# Substitutions in a minibinder against an HxlR family regulator

The target was a DNA-binding HxlR family transcriptional regulator from Halobacteria.

Target sequence: MEDPPDQLTAETVGELLEDEYARAILAETSREPLSADELAERCDASSPTIYRRINRLQEFDMLHERQTLQSDGHHYRRFSARLERVTIELRDGEYTVSVDRTDSDGVDRLTTLYEDLR

Starting binder sequence: MDFDALRRAFRKNGYVDEQMEGFVALIERASVEKLRKFLSQLRDLLREYQKSEYFAALLRLIIQHTEEVLAAN

Folding the sequences together gives this model.
């Protein structure tokens, strides 16, 4: 497995967001968690096409994966967008990029509190 | 409580709707003692995560609902 990049550049963010499937996956999963099959259906794309983009988005920490138990007793991987905002600044001839993401640590903490309430 | 807003906030933080419904059901059934402890813990968590826009917004809505349930008892 290839190591994820340490930080995002304007070029990398541009390439990622230029991809119509990457944008669609982020948009759909920002509204609700979805499985790869649900995304393939919504994007009218093949499963391999969707998985390639999911993998790339995960490498950039743009998707959060959770395994959920469905009513049929099977576990399904569901993805939710972590991307909240991208800011690109041009300062002194240089582009800098910052990415604001949802807080997965806080979400885990909240889930633990809920389970303790049980 | 505006449950459509609550559902959207849970979704923004990666929860499926069934999980949100579980939170609401549990809050509405828990003892007053458990809810007061839960509320205290939620407020501590909000203090810690105030700068996390989507997460803080979710916490505020859960706190609001917990307070509403406590006030009804």
């Amino acid at each position: 497995m290839e190591d994820p990049p340490d930080q995002l550049t304007a070029e990398t963010v541009g390439e990622l967001l230029e991809d119509e499937y990457a944008r669609a996956i982020l948009a759909e999963t920002s509204r609700e968690p979805l499985s790869a099959d649900e995304l393939a259906e919504r994007c009218d794309a093949s499963s391999p096409t969707i998985y390639r983009r999911i993998n790339r988005l995960q490498e950039f920490d743009m998707l959060h994966e959770r395994q959920t138990l469905q009513s049929d007793g099977h576990h399904y991987r569901r993805f939710s967008a972590r991307l909240e905002r991208v800011t690109i600044e041009l300062r002194d001839g240089e582009y800098t990029v910052s990415v604001d993401r949802t807080d997965s640590d806080g979400v885990d903490r909240l889930t633990t509190l809920y389970e303790d309430l049980r | 409580m505006d449950f459509d807003a609550l559902r959207r906030a849970f979704r923004k933080n990666g929860y499926v709707d069934e999980q949100m419904e579980g939170f609401v059901a549990l809050i509405e059934r828990a003892s007053v003692e458990k809810l007061r402890k839960f509320l205290s813990q939620l407020r501590d968590l909000l203090r810690e995560y105030q700068k996390s826009e989507y997460f803080a917004a979710l916490l505020r809505l859960i706190i609001q609902h917990t307070e509403e349930v406590l006030a009804a008892n």

Every verdict on binding came from a prediction about the interface, and the structures too were computed rather than measured.

## Binder helices 3 and 4

The first mutant combined Tyr54Gln and Leu58Glu in binder helix 4. In the starting design, which served as the baseline, Tyr54 lay against target Glu84 and Thr102, and Leu58 against target Leu110. The pair left the predicted hold on the target about as it was. Gln54 still reached target Glu84, while Glu58 had no stable partner, suggesting that neither original side chain was essential. The baseline stayed unchanged.

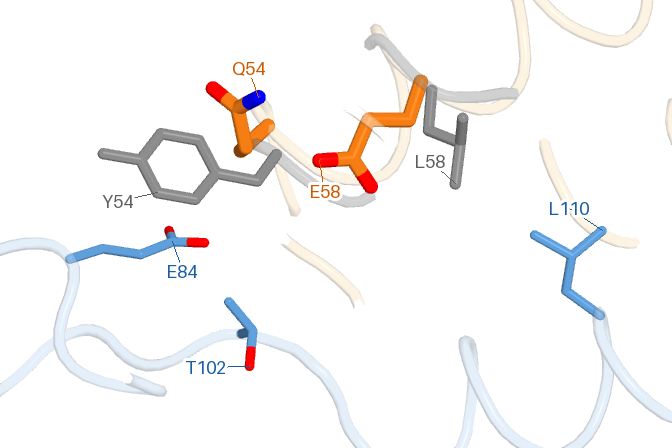
Tyr54Gln and Leu58Glu near target Glu84, Thr102 and Leu110, with old side chains gray, new ones orange and target residues blue. Dashes in these pictures mark polar contacts in a single prediction; some don't hold up in repeat predictions, and the text doesn't count them.

Next came Leu42Lys in helix 3, where the leucine only grazed target Leu110 and Leu113. This substitution worsened predicted binding greatly and was dropped. No reliable pose emerged, so there were no new contacts to read. The leucine may have supported the binder's own core beside the interface, where a charge would be costly to bury.

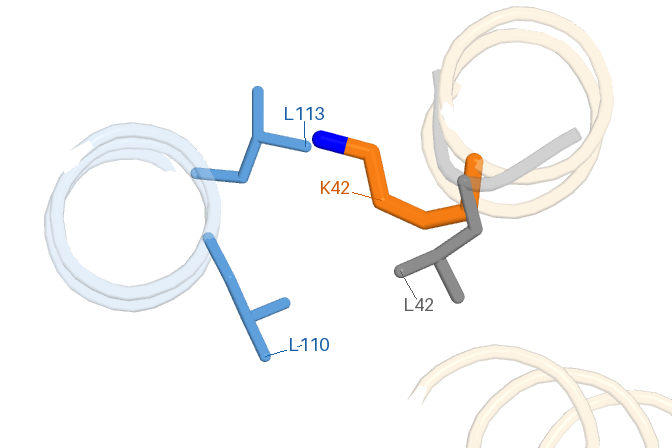
Leu42Lys laid onto the earlier design's pose, with target Leu110 and Leu113.

## Around target Arg66 and Val107

Gln19Glu changed a helix 2 residue that had no lasting contact with the target. The binder with this substitution was a stronger predicted hit than the baseline. Glu19 formed a salt bridge with target Arg66, and the backbone of binder Gly14 gained a hydrogen bond to the same arginine. Glutamate is nearly the same shape as glutamine, so the added charge was the likely benefit. Gln19Glu was carried forward in the new baseline.

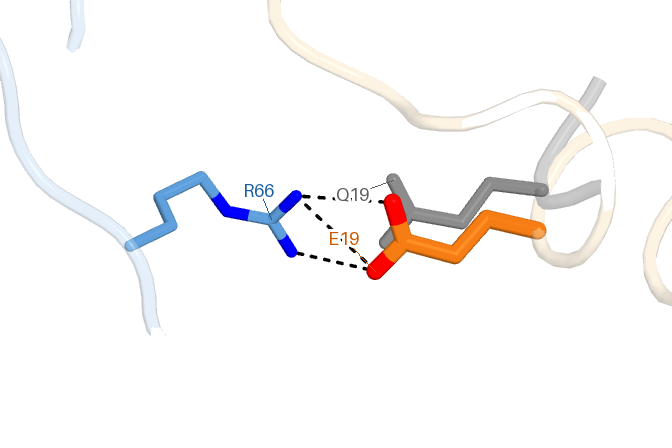
Gln19Glu with target Arg66.

Tyr15Thr and Phe55Gly replaced two aromatic residues together. Tyr15, in the loop after helix 1, had rested on target Val107 and Leu110 and hydrogen-bonded to target Thr111 and the Val107 backbone. Phe55, in helix 4, had covered target Gly106, Val107 and Leu110. The prediction suggested poorer binding, and the pair was set aside. Neither new residue held a contact, the binder shifted, and its Glu19 salt bridge disappeared. Lost nonpolar packing was a plausible cause, though the two effects could not be separated.

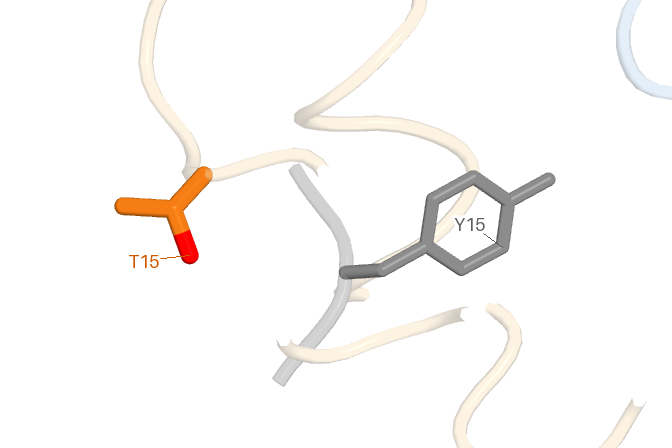
Tyr15Thr with the old binder laid onto the new pose and no target residue close enough to draw.

## The target helix from Gly106 to Leu117

Lys12His in helix 1 came with Phe23Met in helix 2. Lys12 had brushed target Ser30 and Arg31, while Phe23 had pressed against target Leu110 and Tyr114. The modelled grip stayed about level with the baseline, and neither substitution was kept. His12 remained marginal, and Met23 met target Thr111 and Tyr114, so a flexible nonpolar chain apparently could stand in for the ring.

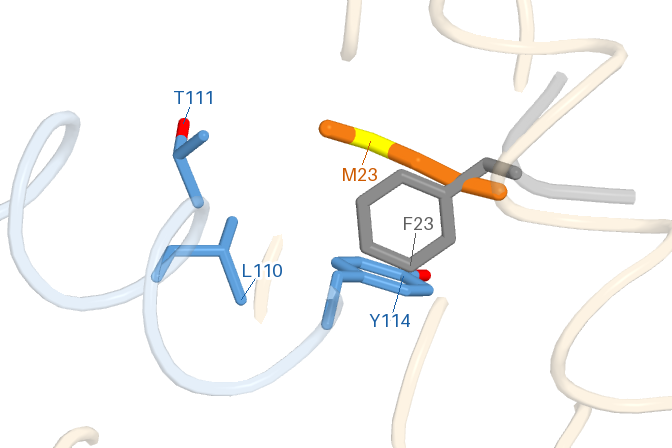
Phe23Met with target Leu110, Thr111 and Tyr114.

Gly22Leu, at a helix 2 position just within reach of target Tyr114, was paired with Phe55Met, which replaced the ring over target Gly106, Val107 and Leu110. This mutant tended to leave predicted binding alone and was not adopted. Leu22 only skimmed target Arg118. Met55 no longer reached target Leu110 but still covered Gly106 and Val107, which may have been the more important job.

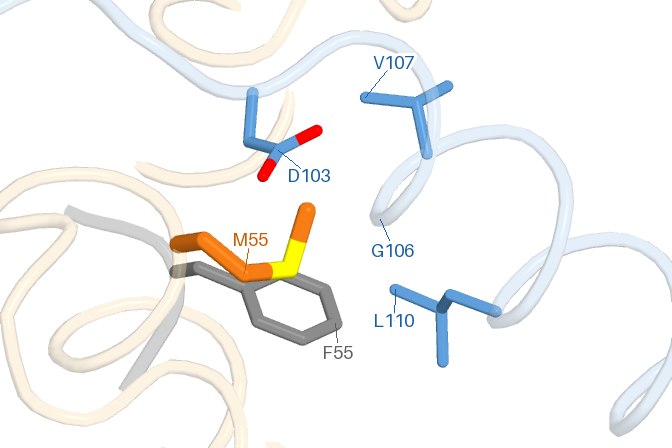
Phe55Met with target Asp103, Gly106, Val107 and Leu110.

Phe55Arg then replaced the same ring with no accompanying change. The resulting binder was a far weaker predicted hit, so Phe55 stayed. Arg55 lay on target Gly106 and Val107 and even hydrogen-bonded to the backbone of target Asp103, while binder Phe23 and Leu59 lost touch with target Leu110. Given that methionine had been tolerated, the likely problem was a charge on a nonpolar patch. A new hydrogen bond often fails to repay the cost of stripping water from arginine.

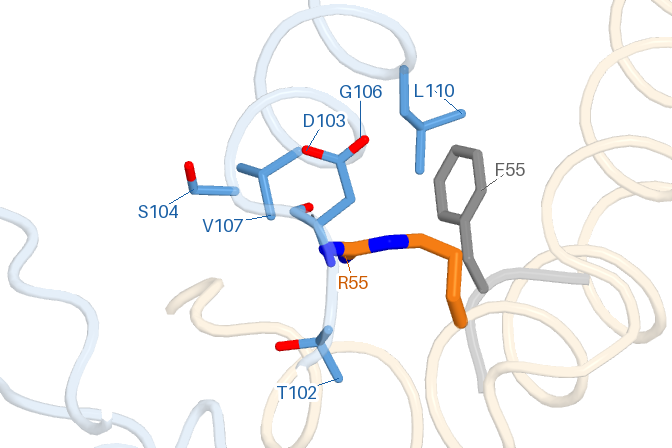
Phe55Arg with target residues including Asp103, Gly106, Val107 and Leu110.

In helix 3, Phe38Tyr added a hydroxyl to a ring facing target Leu113 and Leu117, and Tyr49Phe removed one from a ring facing target Asp103 and Gly106. The calculation suggested essentially unchanged binding, and the baseline stood. Both new rings kept those partners, consistent with the rings mattering more than the hydroxyls.

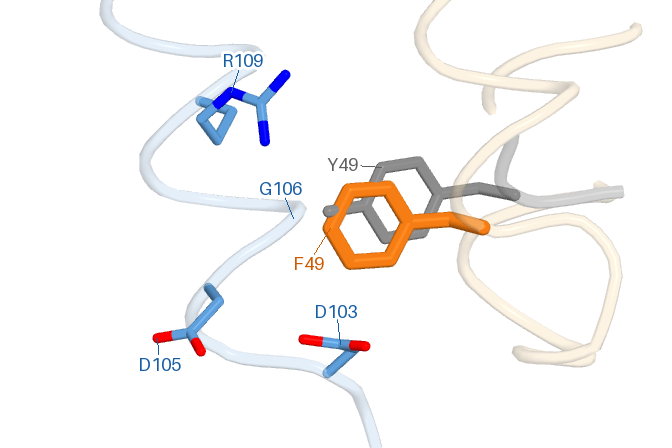
Tyr49Phe with target Asp103, Asp105, Gly106 and Arg109.

Leu26His and Ile27Val altered neighbors in helix 2. Leu26 had leaned on target Tyr114, Leu117 and Arg118, whereas Ile27 had scarcely reached target Leu117. The substitutions left the expected hold much the same and were not retained. His26 kept only target Arg118, but Val27 settled against target Tyr114 and Leu117, perhaps making up for what its neighbor gave away.

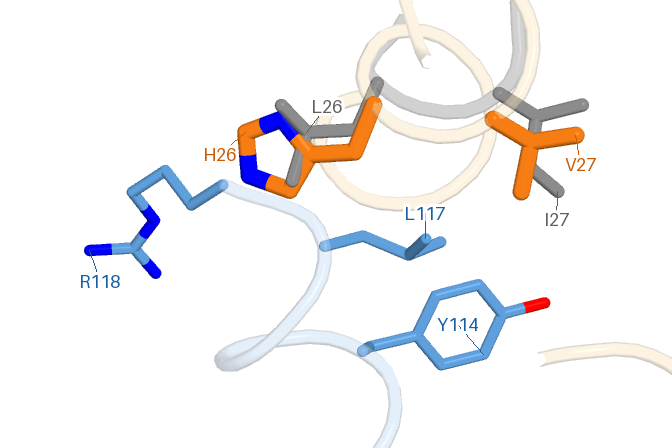
Leu26His and Ile27Val with target Tyr114, Leu117 and Arg118.

Another mutant joined Lys12Arg, at the lysine loosely touching target Ser30 and Arg31, with Leu26Ala, at the leucine against target Tyr114, Leu117 and Arg118. This combination improved predicted binding greatly. Arg12 lay against target Ser30 and hydrogen-bonded to the backbone of target Ala81 and Leu83, while Ala26 kept the leucine's partners despite its size.

Arginine's long reach and broad hydrogen-bonding tip probably suited backbone groups that neither lysine nor histidine had engaged. Alanine may also have let the helices fit together more easily, and neither substitution was tested alone. Both joined Gln19Glu in the baseline.

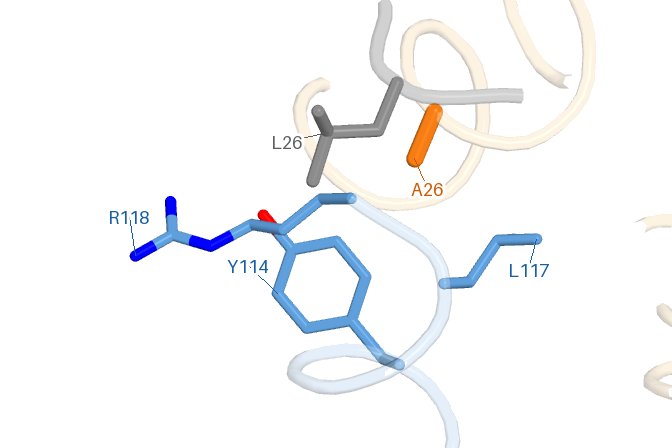
Leu26Ala with target Tyr114, Leu117 and Arg118.

## The binder's first loop and the surrounding helices

Val16Gln changed a loop residue that sat on target Pro33 and Thr68. The binder with glutamine was a weaker predicted hit than the baseline and was discarded. Gln16 kept both partners, reached target Arg78 and added a hydrogen bond to Thr68, so the contacts alone did not explain the loss. A compact nonpolar side chain may simply have suited the site better.

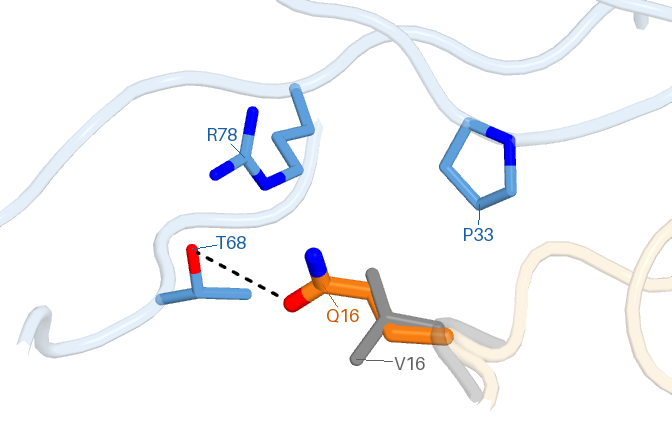
Val16Gln with target Pro33, Thr68 and Arg78.

Phe23Tyr put a hydroxyl on the helix 2 ring touching target Leu110 and Tyr114. Modelling suggested about the same binding, and phenylalanine stayed. Tyr23 kept those partners, and binder Ser52 gained a hydrogen bond to target Asp103. Meanwhile binder Tyr15 lost its hydrogen bonds and its contact with target Leu110, so those interactions were apparently either dispensable or offset.

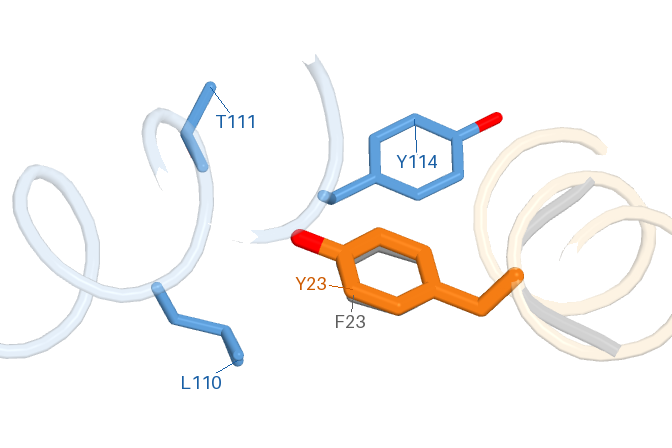
Phe23Tyr with target Leu110, Thr111 and Tyr114.

Glu19Arg reversed the charge paired with target Arg66, and Leu58Asp replaced a helix 4 leucine lying on target Leu110. Together they left the predicted hold far looser and were rejected. Neither new residue found a stable partner, the pose moved, and binder Arg12 lost target Ser30 and Ala81. An acid at position 58 had been tolerated earlier, which pointed toward repulsion between binder Arg19 and target Arg66. Aspartate is a poor helix former, however, and could also have contributed.

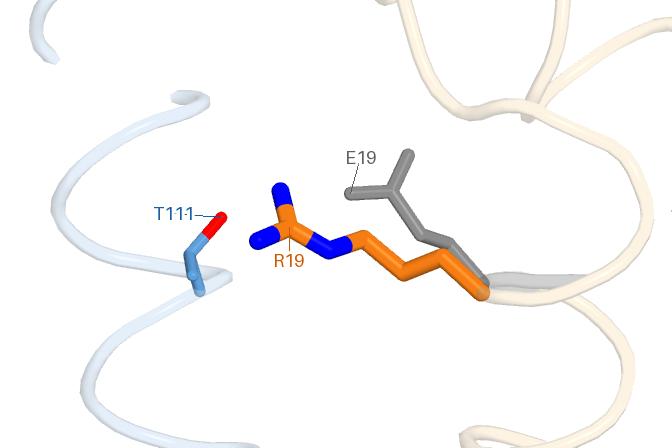
Glu19Arg with target Thr111, the old binder laid onto the new pose.

Tyr15Ser removed the loop ring that contacted target Val107, Leu110 and Thr111, while Gly22Tyr added a ring where glycine had grazed target Tyr114. The exchange worsened computed binding sharply and was not kept. Tyr22 did settle on target Tyr114, but Ser15 held nothing and the binder changed position. A ring on helix 2 seemingly could not make up for the one lost from the loop.

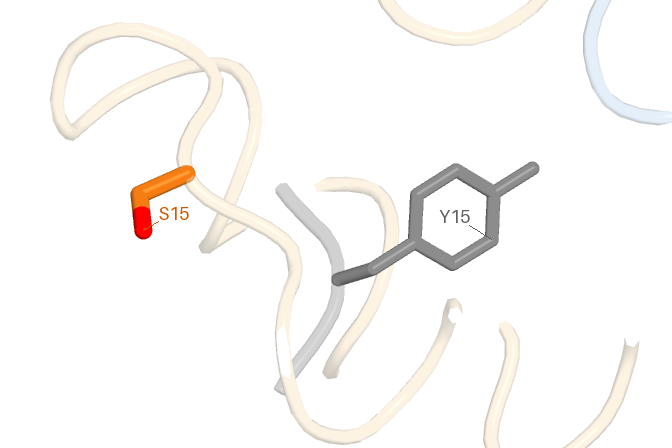
Tyr15Ser with the old binder laid onto the new pose and no target residue near enough to show.

Arg11Asp in helix 1 was combined with Leu42Ser in helix 3. Arg11 had rested against target Arg31 and Glu32, and Leu42 had lightly touched target Leu110 and Leu113. This binder was a far weaker predicted hit, leaving the baseline in place. Asp11 had no lasting contact, Ser42 only brushed target Leu113, and binder Arg12 lost its hydrogen bonds to the target backbone. Repulsion from target Glu32 and a weakened binder core were both plausible, the latter in keeping with Leu42Lys.

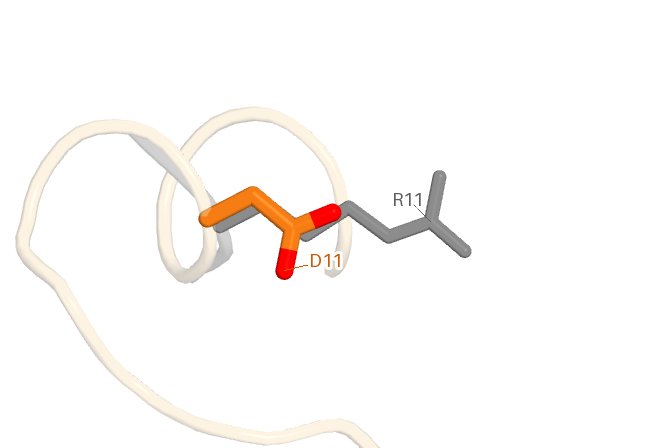
Arg11Asp with the old binder laid onto the new pose and no target residue within drawing range.

Tyr15Gln replaced only the loop tyrosine that met target Val107, Leu110 and Thr111. The prediction pointed to much poorer binding, so the tyrosine stayed. Gln15 made no stable contact, the pose shifted, and binder Arg11 and Arg12 lost contacts too. This mutant isolated position 15 as important. Because Phe23Tyr had disrupted the tyrosine's hydrogen bonds at no clear cost, the ring's packing on target Val107 was probably the larger contribution.

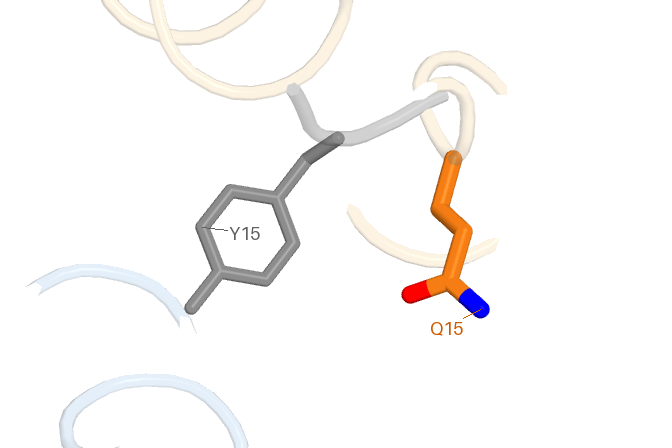
Tyr15Gln with the old binder laid onto the new pose and no target residue close enough to appear.

Phe23Tyr, at the ring on target Leu110 and Tyr114, returned alongside Glu53Asp in helix 4. Glu53 had formed a salt bridge with target Arg85 while sitting near the like charge of target Glu84. The pair left the modelled hold about where it was and was not carried forward. Asp53 lost the bridge but stayed near Glu84, and the contact changes seen with Phe23Tyr alone recurred. The bridge therefore seemed to add little, possibly because the nearby acid offset it.

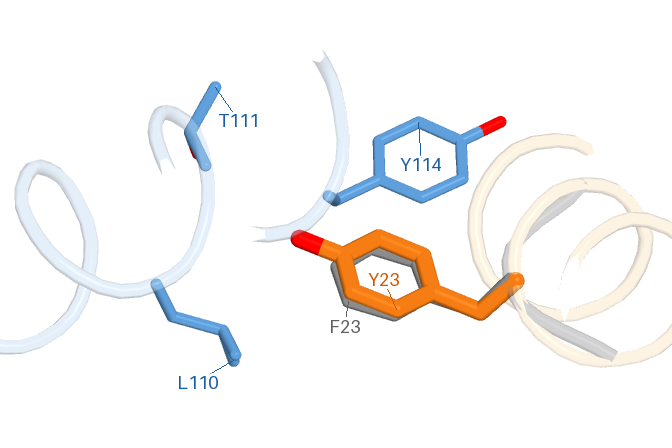
Phe23Tyr beside target Leu110, Thr111 and Tyr114.

Val16Thr swapped a methyl for a hydroxyl on the loop residue lying against target Pro33 and Thr68. It worsened predicted binding and was dropped. Thr16 only skimmed target Pro33, Thr68 and Arg78, and binder Tyr49 lost a hydrogen bond to target Asp105. Since threonine closely matches valine in shape, this result and Val16Gln together suggested a preference for a nonpolar side chain.

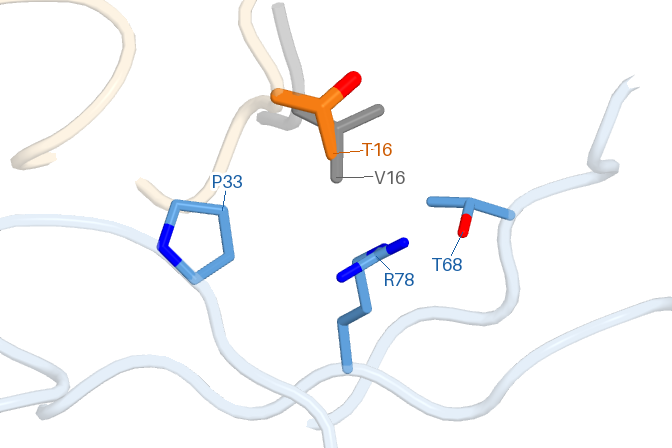
Val16Thr with target Pro33, Thr68 and Arg78.

## The whole interface

The best design carried Lys12Arg, Gln19Glu and Leu26Ala. It was predicted to bind far better than the starting design, and its interface was modelled with confidence.

Final binder sequence: MDFDALRRAFRRNGYVDEEMEGFVAAIERASVEKLRKFLSQLRDLLREYQKSEYFAALLRLIIQHTEEVLAAN

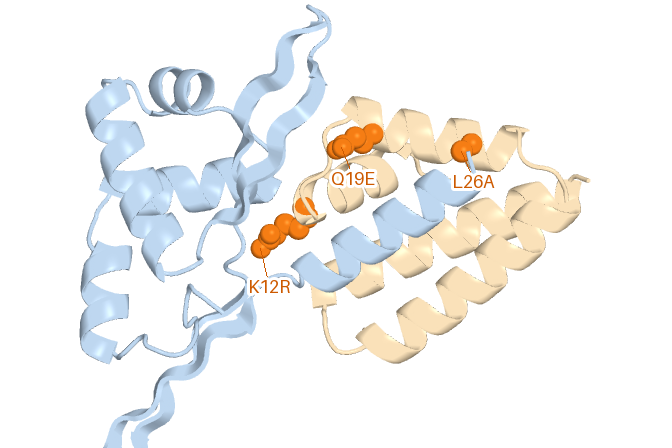
The whole final complex, with the target pale blue, the binder pale orange and side chains that differ from the start as orange spheres.

The predictions favored nonpolar cover along the target helix from Gly106 to Leu117. The clearest needs in the binder were tyrosine at 15 and a sizable nonpolar residue at 55, either phenylalanine or methionine, both against target Val107. Valine at 16 suited target Pro33 and Thr68, and leucine at 42 mattered despite little direct contact. Binder positions 23, 38, 49 and 53 accepted conservative changes.

Around that patch, the predictions favored binder Glu19 opposite target Arg66. They also favored, as a pair, binder Arg12 reaching the target backbone at Ala81 and Leu83 and a small Ala26 against target Tyr114, Leu117 and Arg118. They argued against a positive charge at binder position 42 or 55, a smaller polar residue at 15 and a polar one at 16. Charge reversals at 11 and 19 also looked best avoided, although each was seen only alongside another substitution.